Mutating a nanobody against an archaeal DUF424 family protein

Target, a DUF424 family protein from Archaea: MVIVGDDMVAKVRVNMFPCENKTEIEVVSNSDGDFIITVVSSCAKAKKFIEGLNPLSLTDLSNKSESKIFKKFIESDMSANCLVLSGVLTAGWVEAGMIARSMAKKGVPLSIEFIE

Starting nanobody, numbered sequentially along the chain: EVQLVESGGGVVQPGGSLRLSCAASGSTSGISLSAWYRQAPGKQRELVALILDTGTTYSADSVKGRFTISRVNAKDTVYLQMNSLRPEDTALYYCYMWQRIGGRSSKYWGQGTLVTVSS

Folding the sequences together gives this model.
């Protein structure tokens, strides 16, 4: 997990399984209080999902029932369990200050592990 | 169509308290998020706290445990209770509200109220 300092951008990497696609998501705020996503992904579905989401508002990141992120995910052909949704939200939360940058800087992954 | 007016700023000593108010007027139905931001000189504006129409709140880690956002009855007034104030809390504090009516959304910013924490 790439962590942003005071002047750095919020960036996360989503590693999926079993499809093995990788998606890097960066979020930067602007002067209007909106958020701009940049994506690099091996997954066409993830790129299509993120296309057209900009700009995001604080409401899109925080209020599930009003969020265009959730609405677009529901309407998309993304797998229901795909972590790209969580990746967008997590990068956005770091940029918005809802996750402290000092905590994000620790680089501890958010993960789902198969256990036996 | 919504106007936001902040009040309650002032000069206070470290360790003191202030309560900021944000009064919304005009066509205020459909406000589903209210927030406080602050901007210190030479720094970017940063989120302090937000409250959703559901009552859910989030606060920045730098103010967690010291600042509390709340909303009273009519949803037209949002407060920020600021306790245990520090010099680094010195900033212009802005109210922000997000509104959706039908398929349209709007965001509103107040003009700001100055908080100065100094001995």
């Amino acid at each position: 997990m790439v962590i942003v300092g005071d002047d750095m951008v919020a960036k996360v990497r989503v590693n999926m399984f079993p499809c093995e696609n990788k998606t890097e998501i960066e979020v930067v705020s602007n002067s209007d209080g909106d958020f701009i996503i940049t994506v690099v992904s091996s997954c066409a579905k993830a790129k299509k999902f993120i296309e057209g989401l900009n700009p995001l508002s604080l409401t899109d990141l925080s209020n599930k029932s009003e969020s265009k992120i959730f609405k677009k995910f529901i309407e998309s052909d993304m797998s229901a369990n795909c972590l790209v949704l969580s990746g967008v939200l997590t990068a956005g939360w770091v940029e918005a200050g809802m996750i402290a940058r000092s905590m994000a800087k620790k680089g501890v992954p958010l993960s789902i592990e198969f256990i036996e | 169509e919504v106007q936001l007016v902040e009040s309650g700023g002032g000069v206070v000593q470290p360790g003191g308290s202030l309560r900021l108010s944000c009064a919304a007027s005009g066509s205020t139905s459909g406000i589903s998020l209210s927030a406080w931001y602050r901007q210190a000189p030479g720094k970017q504006r940063e989120l302090v706290a937000l409250i959703l129409d559901t009552g859910t709140t989030y606060s920045a880690d730098s103010v967690k445990g010291r600042f509390t956002i709340s909303r009273v009855n009519a949803k037209d007034t949002v407060y920020l209770q600021m306790n245990s104030l520090r010099p680094e809390d010195t900033a212009l504090y802005y109210c922000y509200m997000w509104q959706r009516i039908g398929g349209r959304s709007s965001k509103y910013w107040g003009q700001g109220t100055l908080v100065t924490v100094s001995s």

All structures and outcomes here were computed from models of the binding interface, and none was measured.

1. L33F/Y96K gave a far lower predicted affinity than the starting nanobody, which remained the incumbent. In CDR1, Leu33 had rested against target Leu58 and Thr59, while Tyr96 in CDR3 had no consistent partner. The candidate could not be placed reliably on the target, and the effects of the bulkier ring and the new charge could not be separated.

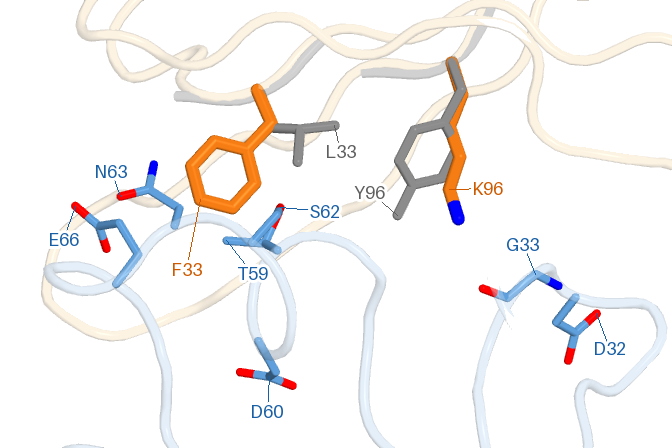
L33F/Y96K is overlaid on the incumbent's pose, with old side chains in gray, new ones in orange, and target residues, including Thr59, Ser62 and Asn63, in blue. Here and below, any dashes link polar atoms that lie close in one sampled model; the description keeps to bonds found in a majority of the models.

2. Y96F made predicted affinity fall steeply. The mutation removed only a hydroxyl from a CDR3 residue with no stable target contact, yet no dependable binding mode emerged. The contacts did not explain this, though the hydroxyl may have supported the nanobody's own structure.

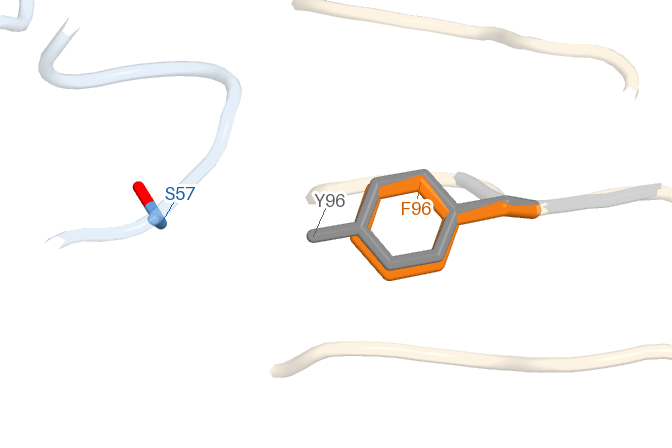
Y96F is overlaid on the incumbent's pose beside target Ser57.

3. S32G/L52D was expected to be a much weaker binder. Ser32 in CDR1 had made a backbone hydrogen bond to target Asn63, and Leu52 in CDR2 had lain against target Ser62 and Asn63. The new complex was too uncertain to read. Glycine can loosen a loop and aspartate is costly to bury, so either could have been responsible.

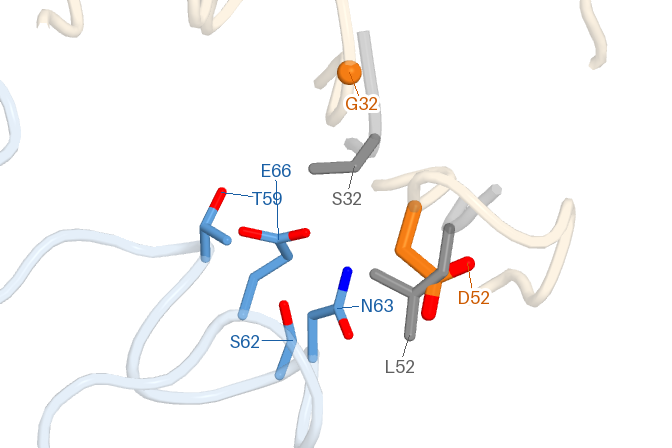
S32G/L52D is shown with target Thr59, Ser62, Asn63 and Glu66.

4. K107Y was predicted to diminish binding greatly. Lys107 in CDR3 had formed a salt bridge with target Asp34 and a hydrogen bond to the backbone of target Asp32. With tyrosine there, the nanobody had no convincing placement, probably because a neutral ring was a poor substitute for a flexible cation at this acidic patch.

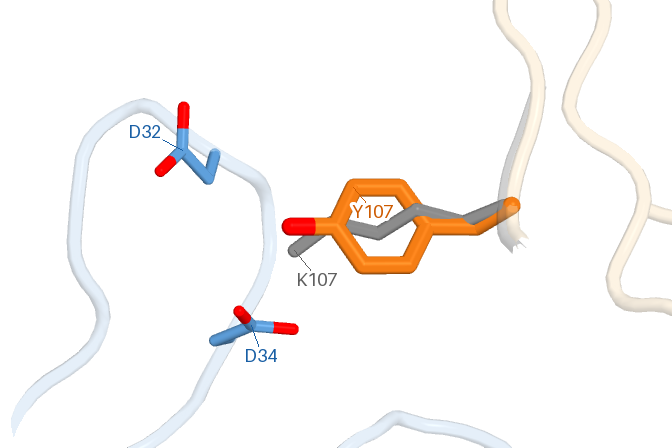
K107Y is superimposed on the incumbent's pose near target Asp32 and Asp34.

5. With Y58F/S105E, predicted affinity rose, and both mutations were carried forward in a new incumbent. In CDR2, Tyr58 had touched target Trp93 and Met98, whereas Phe58 kept only Met98. Neither serine nor glutamate at CDR3 position 105 had a consistent partner, but the binder's Lys107 gained packing against target Asp34. A less polar ring may have suited the methionine, or the glutamate may have shifted CDR3, but neither mutation was tried alone.

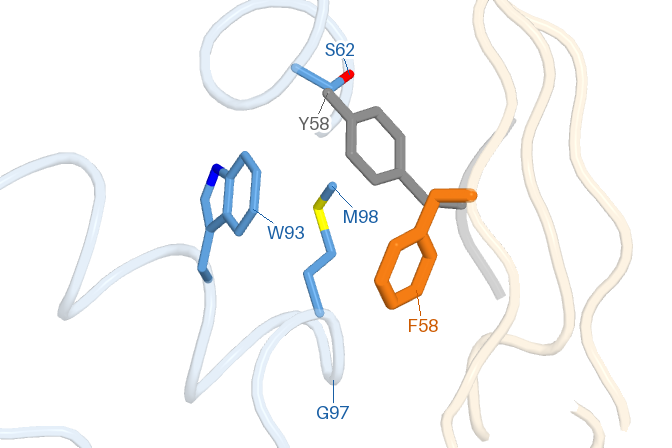
Y58F is shown with target Ser62, Trp93, Gly97 and Met98.

6. L52F left predicted affinity far below that of the new incumbent. Like leucine, the phenylalanine lay against target Ser62 and Asn63. However, the binder's Ser32 and Asp53 lost their hydrogen bonds to target Asn63, and its Leu50 left target Met98. The larger ring seemed to fit only at its neighbours' expense.

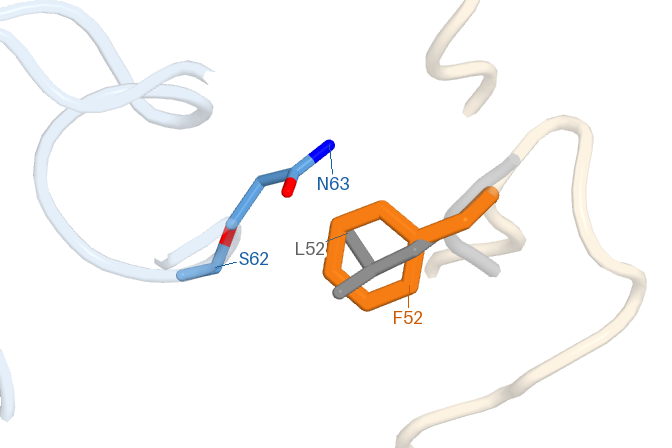
L52F appears beside target Ser62 and Asn63.

7. K107N lowered predicted affinity sharply. The incumbent's lysine reached the backbone of target Asp32 and both packed and paired with target Asp34, while the candidate yielded no trustworthy complex. Asparagine can donate hydrogen bonds but is short and neutral, which suggested that polarity alone was insufficient here.

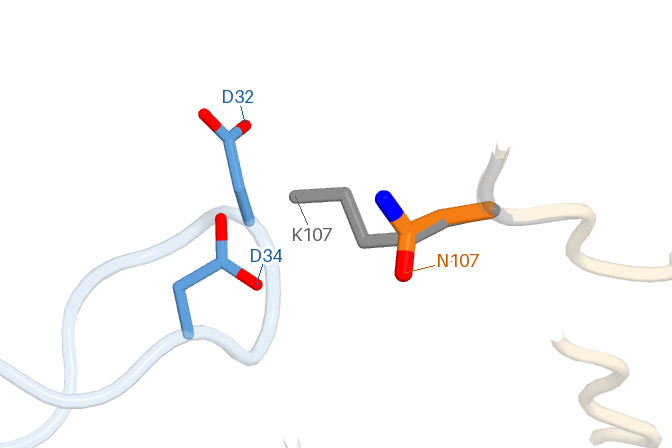
K107N is laid over the incumbent's pose near target Asp32 and Asp34.

8. K107Y, now on the Y58F/S105E background, was again expected to be a far weaker binder. As in candidate 4, replacing the lysine that engaged target Asp32 and Asp34 left the nanobody's position unresolved. The inherited mutations had apparently not relieved its dependence on that side chain.

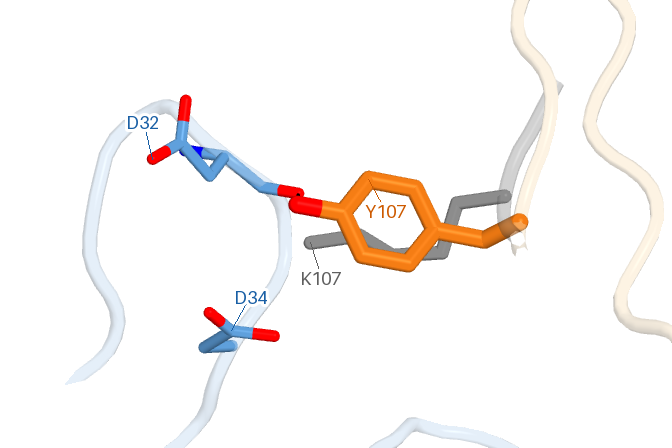
K107Y is shown with target Asp32 and Asp34.

9. For L33K/L52F, predicted affinity was much lower. The binder's Leu33 had contacted target Leu58 and Thr59, and its Leu52 had covered target Ser62 and Asn63. No new contacts could be assigned with confidence. A charge beside a target leucine was plausibly unfavourable, but L52F had already done badly alone, so the lysine's share was unknown.

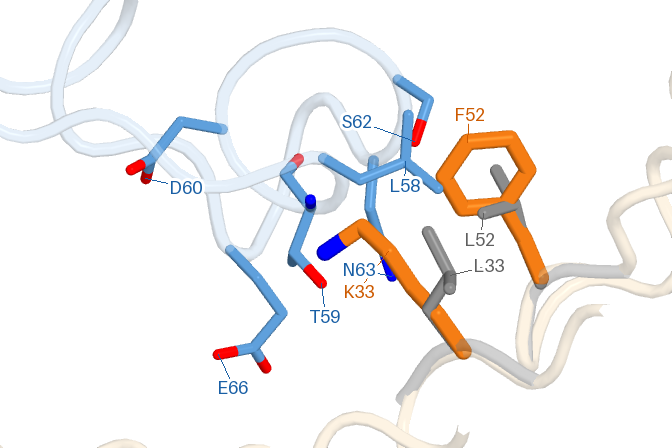
L33K/L52F is overlaid on the incumbent's pose, with target residues including Leu58, Thr59, Ser62 and Asn63.

10. L52M was predicted to diminish binding, though less severely than L52F. Methionine kept leucine's contacts with target Ser62 and Asn63, so the contacts did not account for the decline. Its flexible chain may have fitted more easily than a ring while costing more to immobilise than leucine.

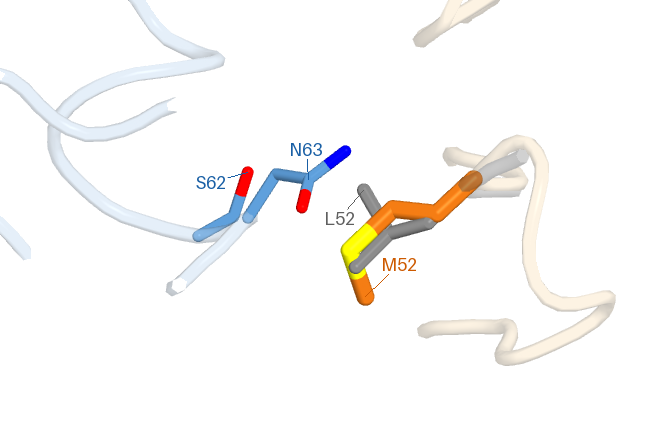
L52M appears beside target Ser62 and Asn63.

11. D53Y brought a large fall in predicted affinity. Asp53 in CDR2 had hydrogen-bonded to target Asn63 while sitting near the like charge of target Glu66. Tyrosine removed that possible repulsion but found no lasting partner. The binder also lost the bond from Ser32 to target Asn63 and the packing of Leu50 against target Met98, so the aspartate probably contributed more than its charge cost.

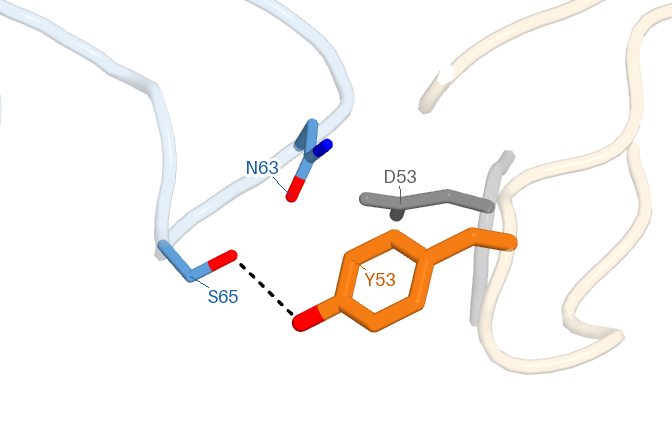
D53Y is shown with target Asn63 and Ser65.

12. L33Y/D53E was expected to be a much weaker binder. It replaced both the leucine that met target Leu58 and Thr59 and the aspartate that bonded to target Asn63, and the resulting arrangement was uncertain. Tyrosine may have crowded the interface, or glutamate may have been too long to preserve the hydrogen bond.

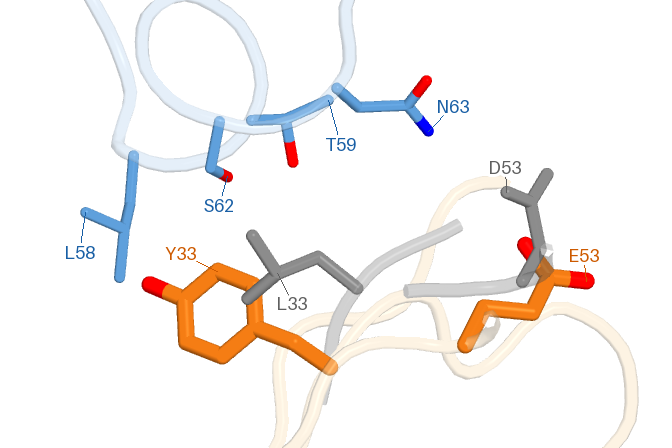
L33Y/D53E is shown with target Leu58, Thr59, Ser62 and Asn63.

13. Predicted affinity fell heavily with L33N. Where leucine had packed against target Leu58 and Thr59, asparagine only grazed Thr59. In CDR3, Trp98 gained packing with target Leu58 and a hydrogen bond to target Thr59, and Arg100 bonded to target Ser57. Meanwhile, the binder's Ser32 and Asp53 lost their bonds to target Asn63, and its Leu50 left target Met98. Leu33 thus appeared to help seat both CDR1 and CDR2.

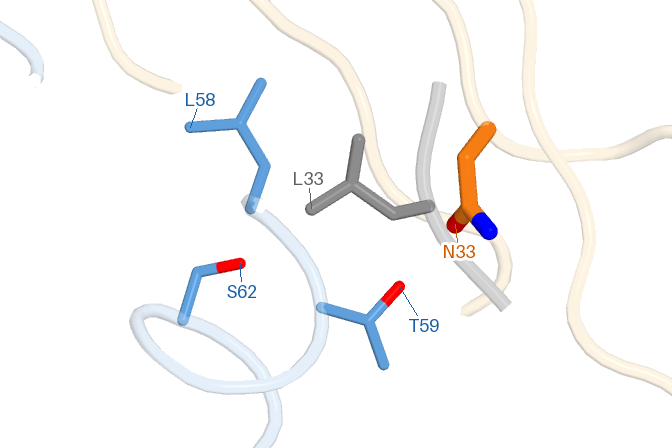
L33N appears with target Leu58, Thr59 and Ser62.

14. F58M/W98N left predicted affinity essentially unchanged and was not kept. The binder's Met58 touched target Trp93 as well as Met98. In CDR3, Trp98 had leaned on target Ser57 and Thr59, whereas Asn98 packed against Thr59 and hydrogen-bonded to its side chain and backbone. The binder's Ser32 also engaged Thr59, and its Tyr96 reached target Leu58, but its Leu33 left Thr59 and its Arg100 lost a salt bridge with target Glu66. Gains and losses may have cancelled.

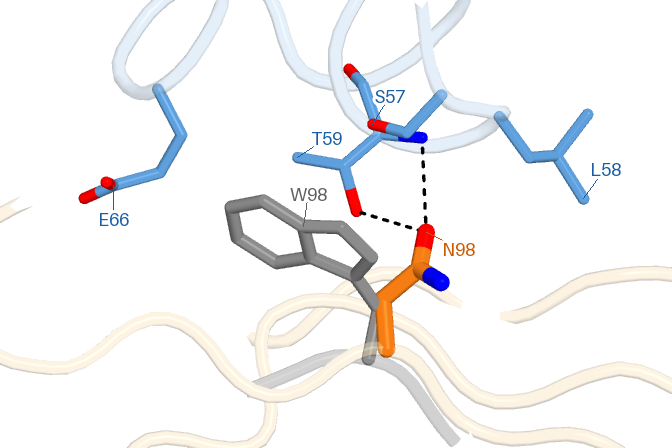
W98N is shown with target Ser57, Leu58, Thr59 and Glu66.

15. L33Y/L52F was predicted to diminish binding severely. Rings replaced the leucines that had faced target Leu58 and Thr59 from CDR1 and target Ser62 and Asn63 from CDR2, and no reliable complex resulted. Crowding was a plausible cause, although L52F alone could have explained the outcome.

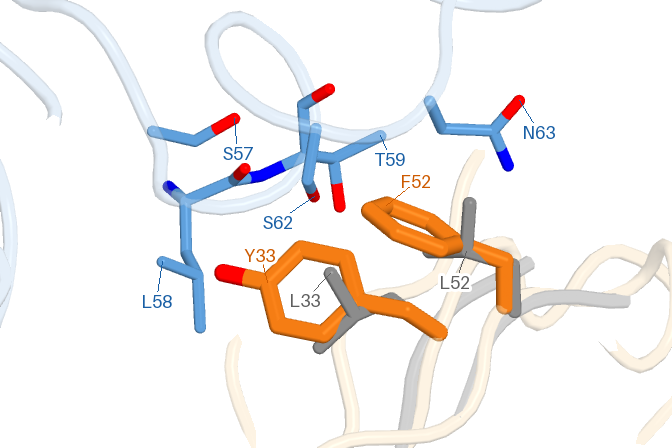
L33Y/L52F is superimposed on the incumbent's pose near target Ser57, Leu58, Thr59, Ser62 and Asn63.

16. K107H had a lower predicted affinity than the incumbent. Histidine lacked lysine's salt bridge with target Asp34 and its bond to the backbone of target Asp32. It did pack against target Gly33 and Asp34 and hydrogen-bond to the latter, while the binder's Trp109 picked up the Asp32 backbone. This partial compensation may have been why it fared better than tyrosine or asparagine.

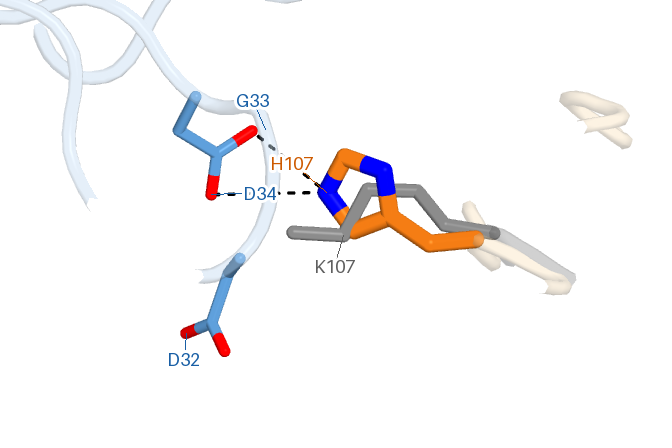
K107H appears with target Asp32, Gly33 and Asp34.

17. R100Y was expected to be a weaker binder. Arg100 in CDR3 had held target Glu66 through a salt bridge and a hydrogen bond to its backbone, while tyrosine made no persistent contact. The binder's Ser32 and Asp53 also lost their bonds to target Asn63, and its Leu52 left target Ser62, suggesting that the arginine helped position the other loops.

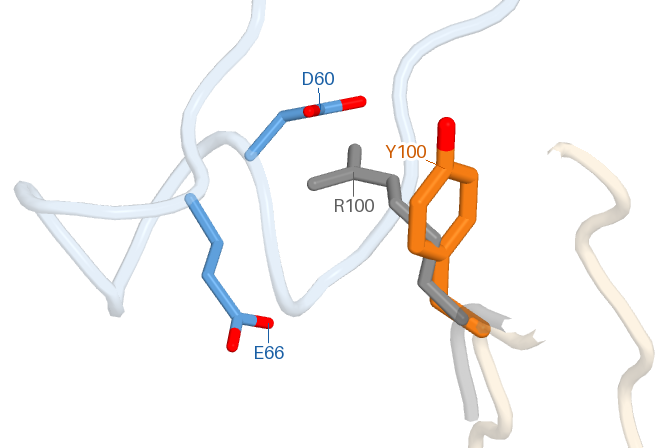
R100Y is shown with target Asp60 and Glu66.

18. W98E was predicted to boost binding, and this candidate became the incumbent. Tryptophan had simply rested on target Ser57 and Thr59. Glutamate hydrogen-bonded to both side chains and to the backbone of target Leu58 and Thr59, and it packed against Leu58. The binder's Ser32 gained packing and a hydrogen bond with target Thr59, and its Arg100 bonded to target Ser57. In exchange, Arg100 lost its salt bridge with target Glu66, and the binder's Leu33 and Lys107 stopped packing against target Thr59 and Asp34, respectively. Hydroxyls and backbone amides are good donors for a carboxylate, which likely explained the gain.

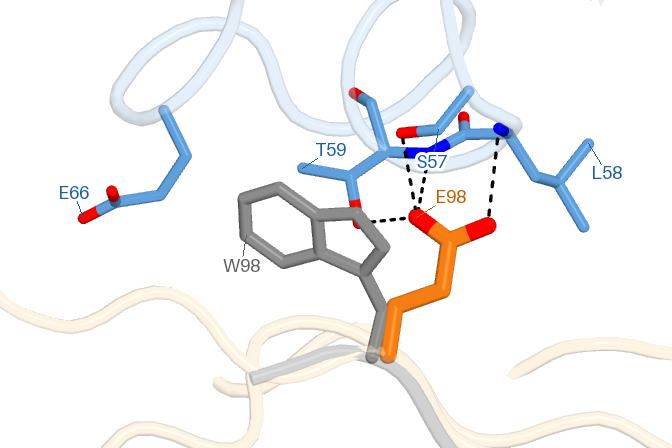
W98E is shown with target Ser57, Leu58, Thr59 and Glu66.

The best design overall carried Y58F/W98E/S105E, with a confidently modelled interface and a far higher predicted affinity than the starting nanobody.

Final sequence: EVQLVESGGGVVQPGGSLRLSCAASGSTSGISLSAWYRQAPGKQRELVALILDTGTTFSADSVKGRFTISRVNAKDTVYLQMNSLRPEDTALYYCYMEQRIGGRESKYWGQGTLVTVSS

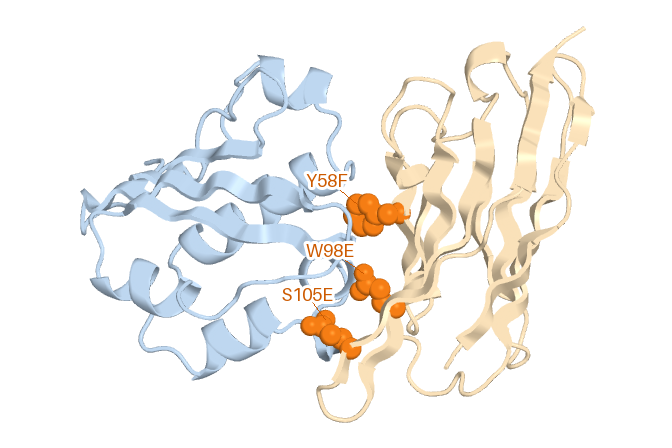
The whole final complex is shown with the target in pale blue, the binder in pale orange, and the Y58F/W98E/S105E side chains as orange spheres.

Against this target, the predictions favoured closely matched polar groups in CDR3. Binder position 98 did best with glutamate, accepting hydrogen bonds from the target's Ser57 to Thr59 stretch. Position 107 called for lysine, facing target Asp34 and the backbone of Asp32 and Gly33. Arginine was preferred to tyrosine at position 100, where it ended up paired with target Asp60 and bonded to target Ser57 and the Glu66 backbone. The binder's Glu105 formed a salt bridge with target Lys68 in the final model, despite lying near target Asp60, but its contribution was never separated from that of Phe58.

In CDR1 and CDR2, the predictions favoured leucine at position 33 against target Leu58 and at position 52 against target Ser62 and Asn63. The small polar Ser32 and Asp53 held target Asn63, and the nonpolar Leu50 and Phe58 covered target Met98. The changes they disfavoured were a ring or methionine at binder position 52, asparagine at 33, tyrosine at 53, every replacement tried for Lys107, and removal of the Tyr96 hydroxyl. Rings at position 33 also appeared only in poor candidates, though always alongside another mutation.